The nanobody covered a mostly helical face of a bacterial RNA polymerase sigma factor, a surface of leucines and aromatic rings bordered by polar side chains and short loops. All structures and binding effects described here were predicted by computation, and none was measured.

Target sequence: DDLTLQEALNGFLGMLGEEKRNIFLRRYWYLDSVAEIAKRFGVSQSKVKTTLFRIRKQLREYLRKEGYTV

Starting nanobody: QVQLVESGGGLVQAGGSLRLSCAASGATSGLWAITWFRQAPGKEREFVAAVKWNGDSTTYLPSVKGRFTISRDNAKNTVYLQMSSLKPEDTAVYYCGGTRFSLEGGVFLYAYWGQGTQVTVSS

This is the structural model for those sequences.
Amino acid sequence: DDLTLQEALNGFLGMLGEEKRNIFLRRYWYLDSVAEIAKRFGVSQSKVKTTLFRIRKQLREYLRKEGYTV
Amino acid sequence: QVQLVESGGGLVQAGGSLRLSCAASGATSGLWAITWFRQAPGKEREFVAAVKWNGDSTTYLPSVKGRFTISRDNAKNTVYLQMSSLKPEDTAVYYCGGTRFSLEGGVFLYAYWGQGTQVTVSS
């Protein structure tokens, strides 16, 4: 409940499976576009978009469990 | 709501040095990472380096590791890219970008880009 938002994000990333974490990092750490991520991992852009959407949904639920109003 | 402004580019001889600055303003709370990338004419965009906004984690493109150093001055809300031993192949427009992780406005993650600064390394 008193974790910083940064600590919460780090904990969340630790819970993700490797594929999802790698896609997250390519998008938000490396700032690759969806097209660049799709090319890098050999998947469709639609798959990348869906995966990122699911990750953000999981993050929202994680934050709710940690006591954030989201 | 975050503005990123690059500066410090210019013309330099091979072997020389430059320091780029990425000044962040606006709603900088919740910034998670600042990332430098570059694009030369006719080439795809290329990641260069990233640093955590509040922490020491860094990542470098292998071809610049040992020559470039990313650092942060939180008092000035500024991230620097110190470039040394510059080569003609480092010629590009350099951009900083950032990712904000914040609960404000219901958007948890948001990416921001600057306008770019030209670096030209002559042989």

Numbering runs sequentially along each chain and follows no antibody scheme. Mutations always refer to the binder, and each mutant was built on and compared with the working design, the best found up to that point.

## Mutant 1: F101T

F101, in CDR3, rested against target L5, L9 and L59. With F101T, predicted binding suffered greatly, and the mutation was dropped. No reliable complex emerged. In this setting, a small, polar threonine probably could not replace a ring spanning those leucines.

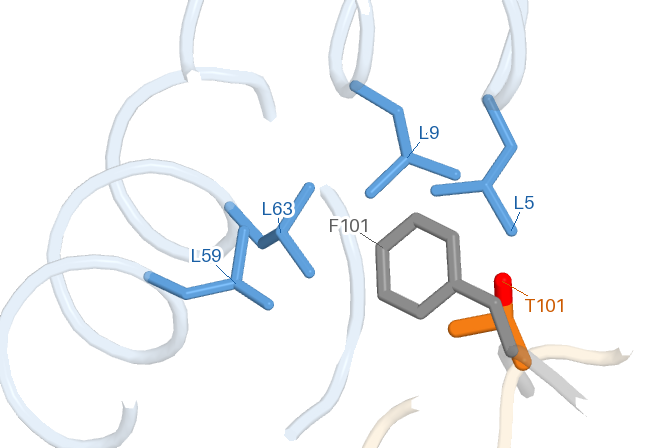
F101T beside target L5, L9, L59 and L63, with the old side chain gray, the new one orange and target residues blue. The close-ups each come from a single predicted structure, whose polar contacts are dashed; a bond that most other predictions lack is treated as absent in the text.

## Mutant 2: G97R+F108D+A111S

In CDR3, G97 grazed target L31, F108 grazed R56, and A111 grazed R27 and L31. When these mutations were put into the binder, predicted affinity fell, so they were discarded. R97 packed on target L31, but D108 and S111 held no steady contact, and binder L109 left target F24. Charge at 108, beside a largely nonpolar surface, may have contributed.

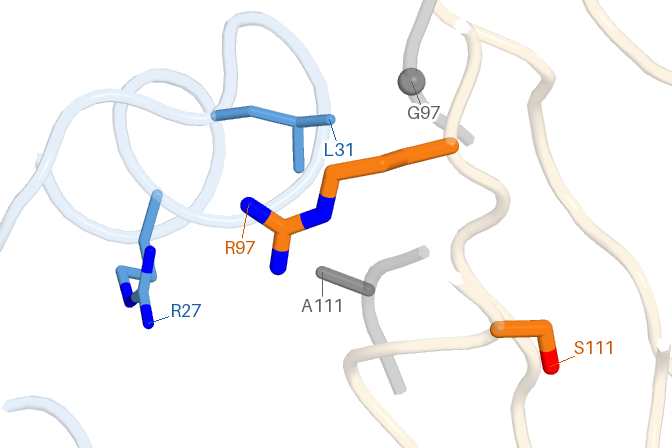
G97R and A111S with target R27 and L31.

## Mutant 3: G98K

G98, in CDR3, lay just within reach of target L31. When G98K was modeled, the complex was strongly destabilized, and glycine stayed. The binder found no convincing placement, perhaps because this position had little room for a long side chain.

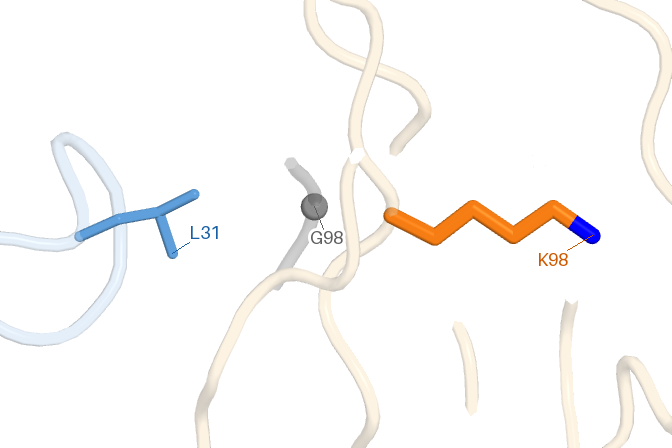
G98K with target L31.

## Mutant 4: S102V

S102, in CDR3, brushed target L5. Introducing S102V left predicted affinity about the same, and it was not adopted. Valine made no lasting contact, although binder L109 gained one with target R56. Position 102 seemed to contribute little with either residue.

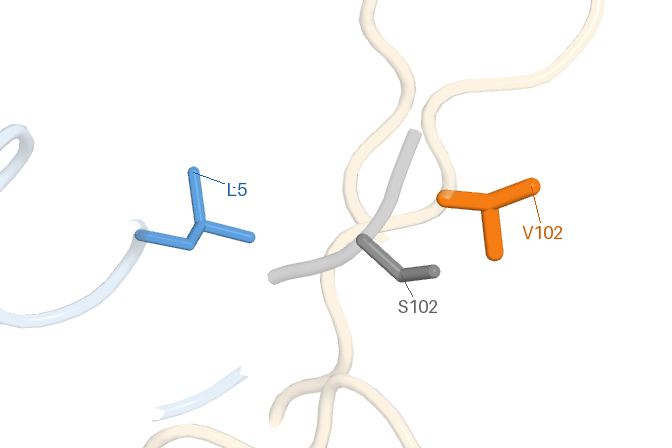
S102V with target L5.

## Mutant 5: L31W+F101H+L109M

Binder L31, in CDR1, made a backbone hydrogen bond to target Q6. In CDR3, F101 covered target L5, L9 and L59, and L109 met F24 and Y28. The mutant was predicted to bind far more loosely than the working design and was set aside. Its pose was uncertain, and with several anchoring residues changed together, no single cause could be assigned.

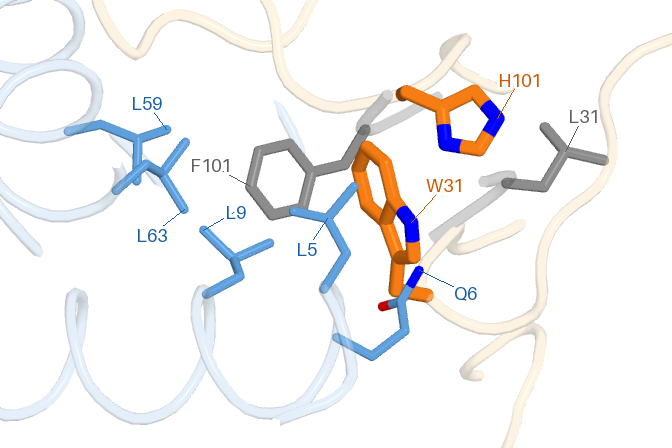
F101H and L31W laid onto the earlier pose, with target L5, Q6, L9, L59 and L63.

## Mutant 6: F108L

F108, in CDR3, made only glancing contact with target R56. With F108L, predicted binding improved, and this became the working design. L108 packed against target L59, R60 and L63, while the backbone of binder G106 gained a hydrogen bond to R60. A compact, branched side chain apparently fitted this helix better than a flat ring.

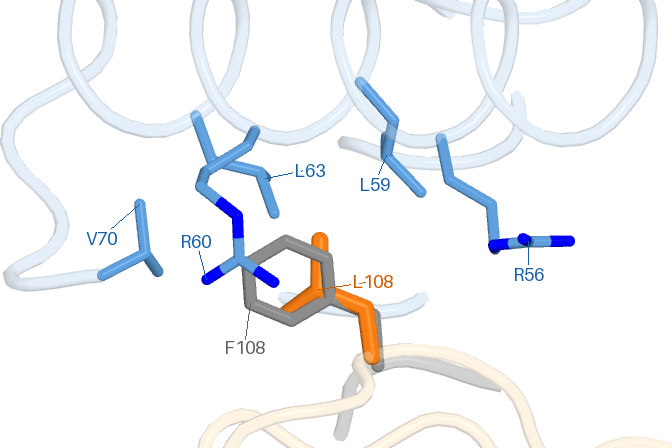
F108L with target R56, L59, R60, L63 and V70.

## Mutant 7: T99L

T99, in CDR3, packed on target Y28 and hydrogen-bonded to its backbone. When T99L was put into the binder, predicted affinity fell sharply, and threonine was retained. No trustworthy pose was found. Leucine has no hydroxyl and takes more room, either of which could have mattered in this arrangement.

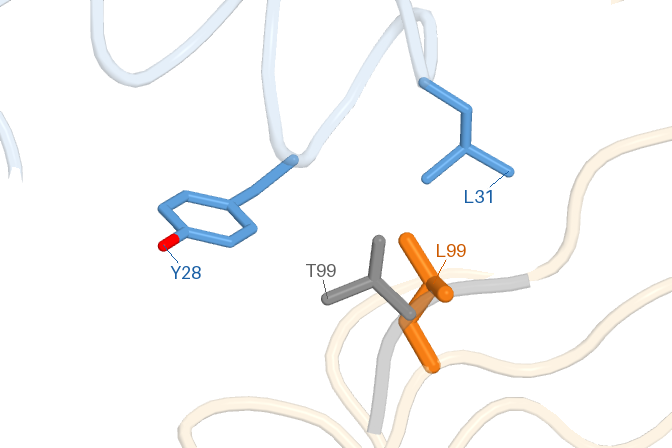
T99L with target Y28 and L31.

## Mutant 8: A33I+G98N+L103V

A33, in CDR1, lay against target W29. In CDR3, G98 skimmed target L31, and L103 packed on L5, Y68 and V70. When the three mutations were modeled, the complex was greatly destabilized, and none was kept. Its geometry was left unresolved. Crowding at 33 or 98 was plausible, as was shorter reach at 103.

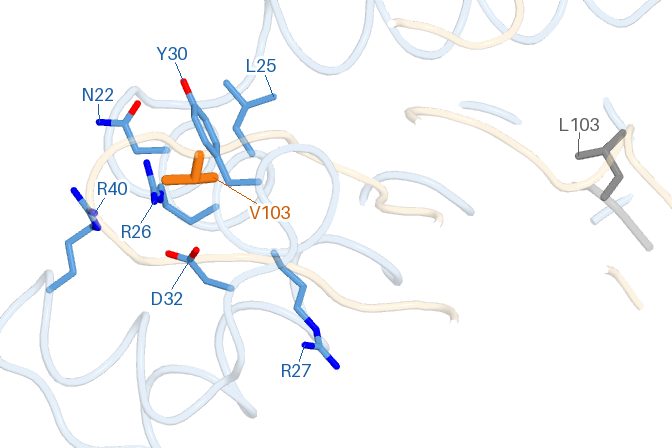
L103V laid onto the earlier pose, with target residues including L25, R26, R27 and Y30.

## Mutant 9: V51I+L103I+G105D

V51, in CDR2, grazed target W29. In CDR3, L103 met target L5, Y68 and V70, while G105 had no steady partner. Introducing these mutations raised predicted affinity, and all three entered the working design. I51 and I103 kept their predecessors' contacts, and D105 still lacked a steady one, so the contacts did not explain the gain.

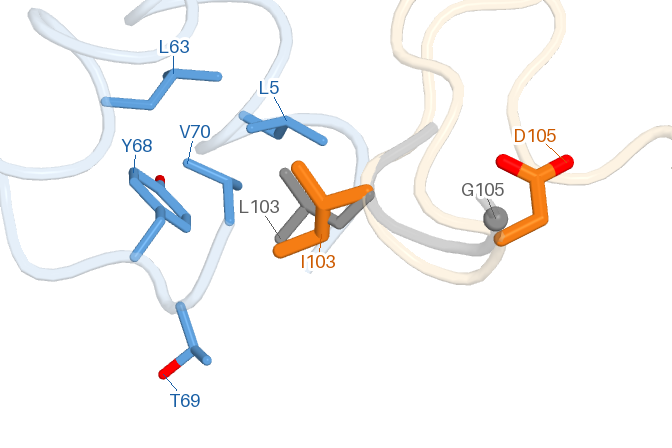
L103I and G105D with target L5, L63, Y68, T69 and V70.

## Mutant 10: L31H

Binder L31, in CDR1, hydrogen-bonded through its backbone to target Q6. L31H gave a much looser predicted binder than the working design and was rejected. No dependable complex formed in the model. Histidine has the same backbone groups, so leucine's side chain may have helped position the loop, a reading consistent with the earlier mutant carrying L31W.

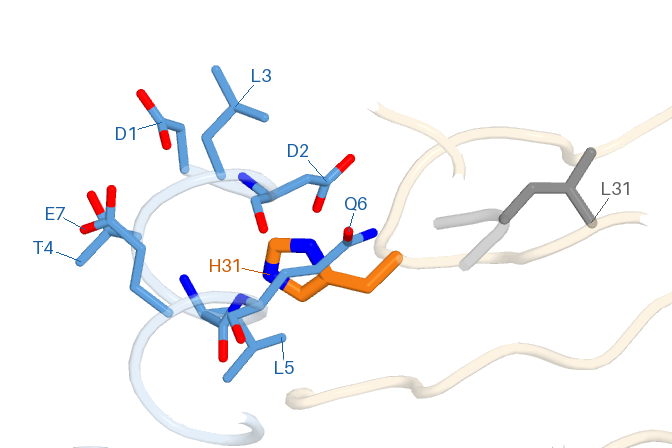
L31H laid onto the earlier pose, with target D1 through E7.

## Mutant 11: K52L+T99L+F101T

K52, in CDR2, packed on target W29. In CDR3, T99 held target Y28 by packing and a hydrogen bond to its backbone, and F101 covered L5, L9, L59 and L63. With this combination, predicted binding improved, and it became the working design.

The binder shifted. L52 and L99 both packed on target W29, while T101 touched only L5. Binder W32 left target F24 and Y28 but hydrogen-bonded to N10, binder S29 gained a backbone hydrogen bond to target Q6, and binder T35 moved its hydrogen bond from the backbone of target W29 to the side chain.

T99L and F101T had each been very damaging alone in earlier designs. Together with K52L, they apparently suited a different seating, with leucines against the target's tryptophan ring and less need for bulk at 101. No one mutation could take the credit.

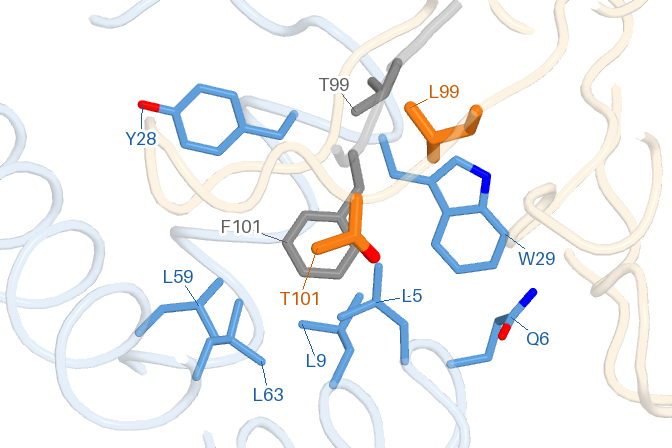
F101T and T99L with target L5, Q6, L9, Y28, W29, L59 and L63.

## Mutant 12: Y110G

Y110, in CDR3, packed on target W29 and L31 and hydrogen-bonded to the W29 backbone. When Y110G was put into the binder, predicted affinity dropped steeply, so tyrosine stayed. Glycine held no contact, and the binder moved, with W32 returning to target F24 and Y28 and L99 leaving W29. The tyrosine had probably braced the new seating.

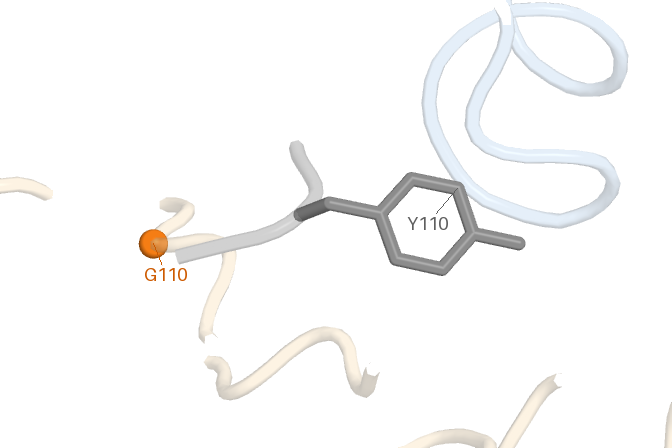
Y110G, with the old binder laid onto the new pose and no target residue near enough to draw.

## Mutant 13: S29R+I103T+E104H

S29, in CDR1, made a backbone hydrogen bond to target Q6. In CDR3, I103 packed on target L5, L63 and Y68, and E104 on V70. When the mutant was modeled, the complex was severely destabilized, and the working design stood. In a shifted pose, R29 and H104 had no steady partners, T103 touched target L5 and V70, and binder V107 lost target Y28 and R56. Weaker anchoring by both loops was a likely cause.

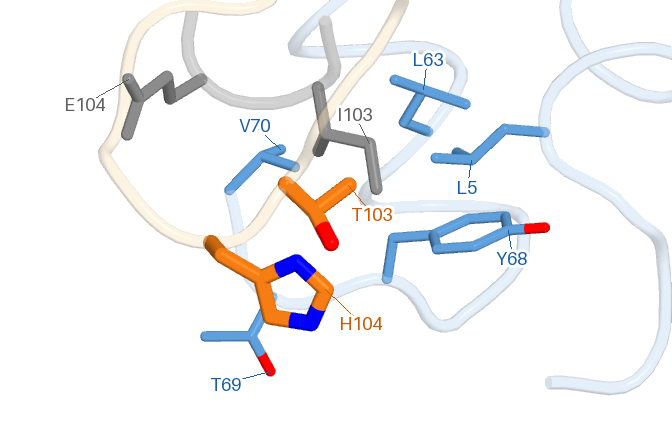
I103T and E104H with target L5, L63, Y68, T69 and V70.

## Mutant 14: A33Y+A50P+L99G

A33 in CDR1, A50 in CDR2 and L99 in CDR3 all packed on target W29. Introducing these mutations greatly lowered predicted affinity, and they were abandoned. The binder could not be placed with confidence. Tyrosine added bulk, proline constrained the backbone and glycine removed a side chain, so any of them might have spoiled the pocket for W29.

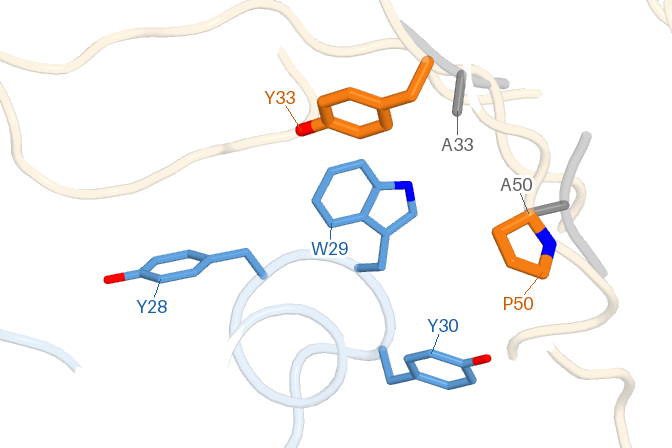
A33Y and A50P with target Y28, W29 and Y30.

## Mutant 15: N54G+D105S+Y110W

N54, in CDR2, brushed target Q6. In CDR3, the D105 backbone now hydrogen-bonded to target R60, while Y110 packed on W29 and L31 and bonded to the W29 backbone. The mutant was predicted to bind far less tightly than the working design and was not kept. It yielded no credible pose. Tryptophan is larger than tyrosine and lacks its hydroxyl, but the other mutations may have shared the blame.

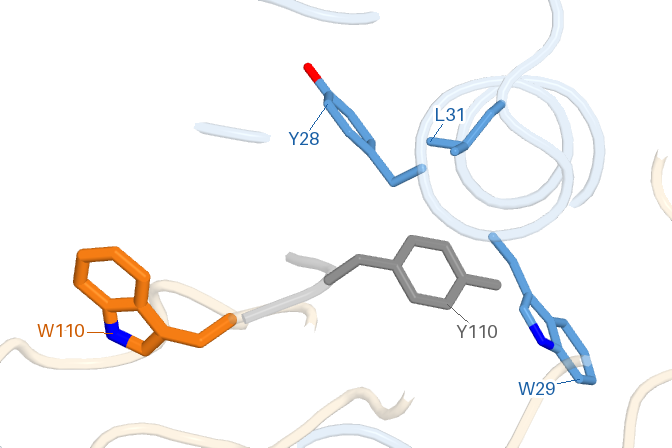
Y110W laid onto the earlier pose, with target Y28, W29 and L31.

## Mutant 16: S29D+I103V+L108I

The backbone of S29, in CDR1, bonded to target Q6. In CDR3, I103 met target L5, L63 and Y68, and L108 now lay on L9 and F24. With these mutations, predicted binding suffered badly, and none was carried forward. The pose changed: binder D29 and L31 both lacked their hydrogen bonds to target Q6, V103 only skimmed its neighbors, and I108 moved to target L59. Even conservative hydrophobic swaps may have disturbed the fit, though S29D prevented a clean test.

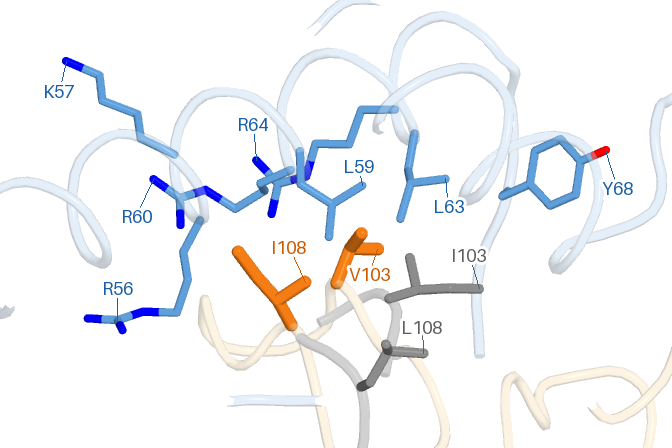
I103V and L108I with target residues including R56, L59, R60, L63 and Y68.

## Mutant 17: T101L+I103L+L108A

In CDR3, T101 touched target L5, I103 packed on L5, L63 and Y68, and L108 on L9 and F24. When these mutations were put into the binder, predicted affinity fell heavily, and the working design was retained. L101 reached target L5 and L9, and L103 met L5, Y68 and V70, but A108 held nothing. The binder shifted, and L99 left target W29. Added bulk at 101 apparently did not make up for its loss at 108, though neither was tested separately here.

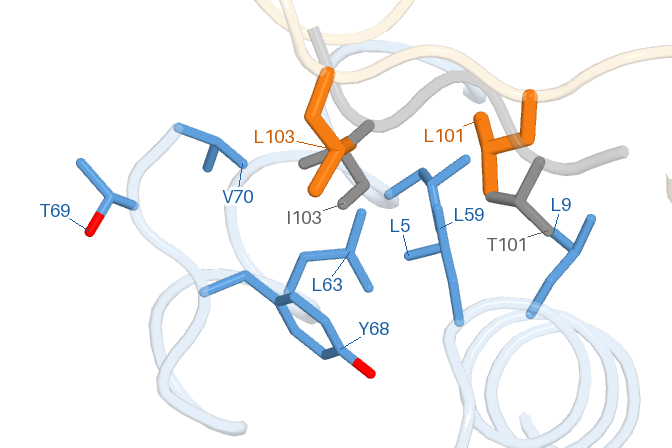
I103L and T101L with target L5, L9, L59, L63, Y68, T69 and V70.

## The final design

Mutant 11 was the best overall, carrying V51I+K52L+T99L+F101T+L103I+G105D+F108L. It was predicted to bind far better than the starting nanobody, and its modeled interface was confident.

Final sequence: QVQLVESGGGLVQAGGSLRLSCAASGATSGLWAITWFRQAPGKEREFVAAILWNGDSTTYLPSVKGRFTISRDNAKNTVYLQMSSLKPEDTAVYYCGGLRTSIEDGVLLYAYWGQGTQVTVSS

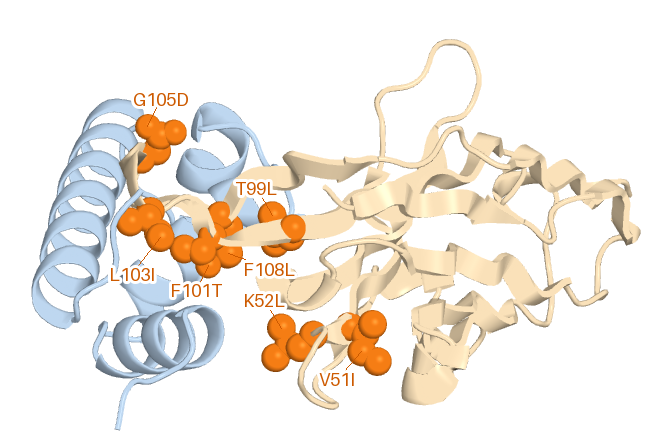
The final complex, with the target pale blue, the binder pale orange and side chains differing from the start as orange spheres.

The predictions favored enclosing target W29 with small residues at binder positions 33 and 50, leucines at 52 and 99, and tyrosine at 110. Binder W32, T35 and T59 added packing or hydrogen bonds there, but were never varied.

On the neighboring hydrophobic surface, they favored aliphatic side chains: leucine at 108 against target L9 and F24, and isoleucine at 103 against L5, L63 and Y68. Threonine at 101 and leucine at 99 were favored only as a set with K52L. At the edges, the backbones of binder S29 and L31 held target Q6, and that of D105 held R60.

The predictions argued against lysine at 98, histidine at 31 and glycine at 110. Less certainly, because the mutations came in groups, they disfavored bulk at 33, charge at 29, and smaller or polar residues at 103 and 108.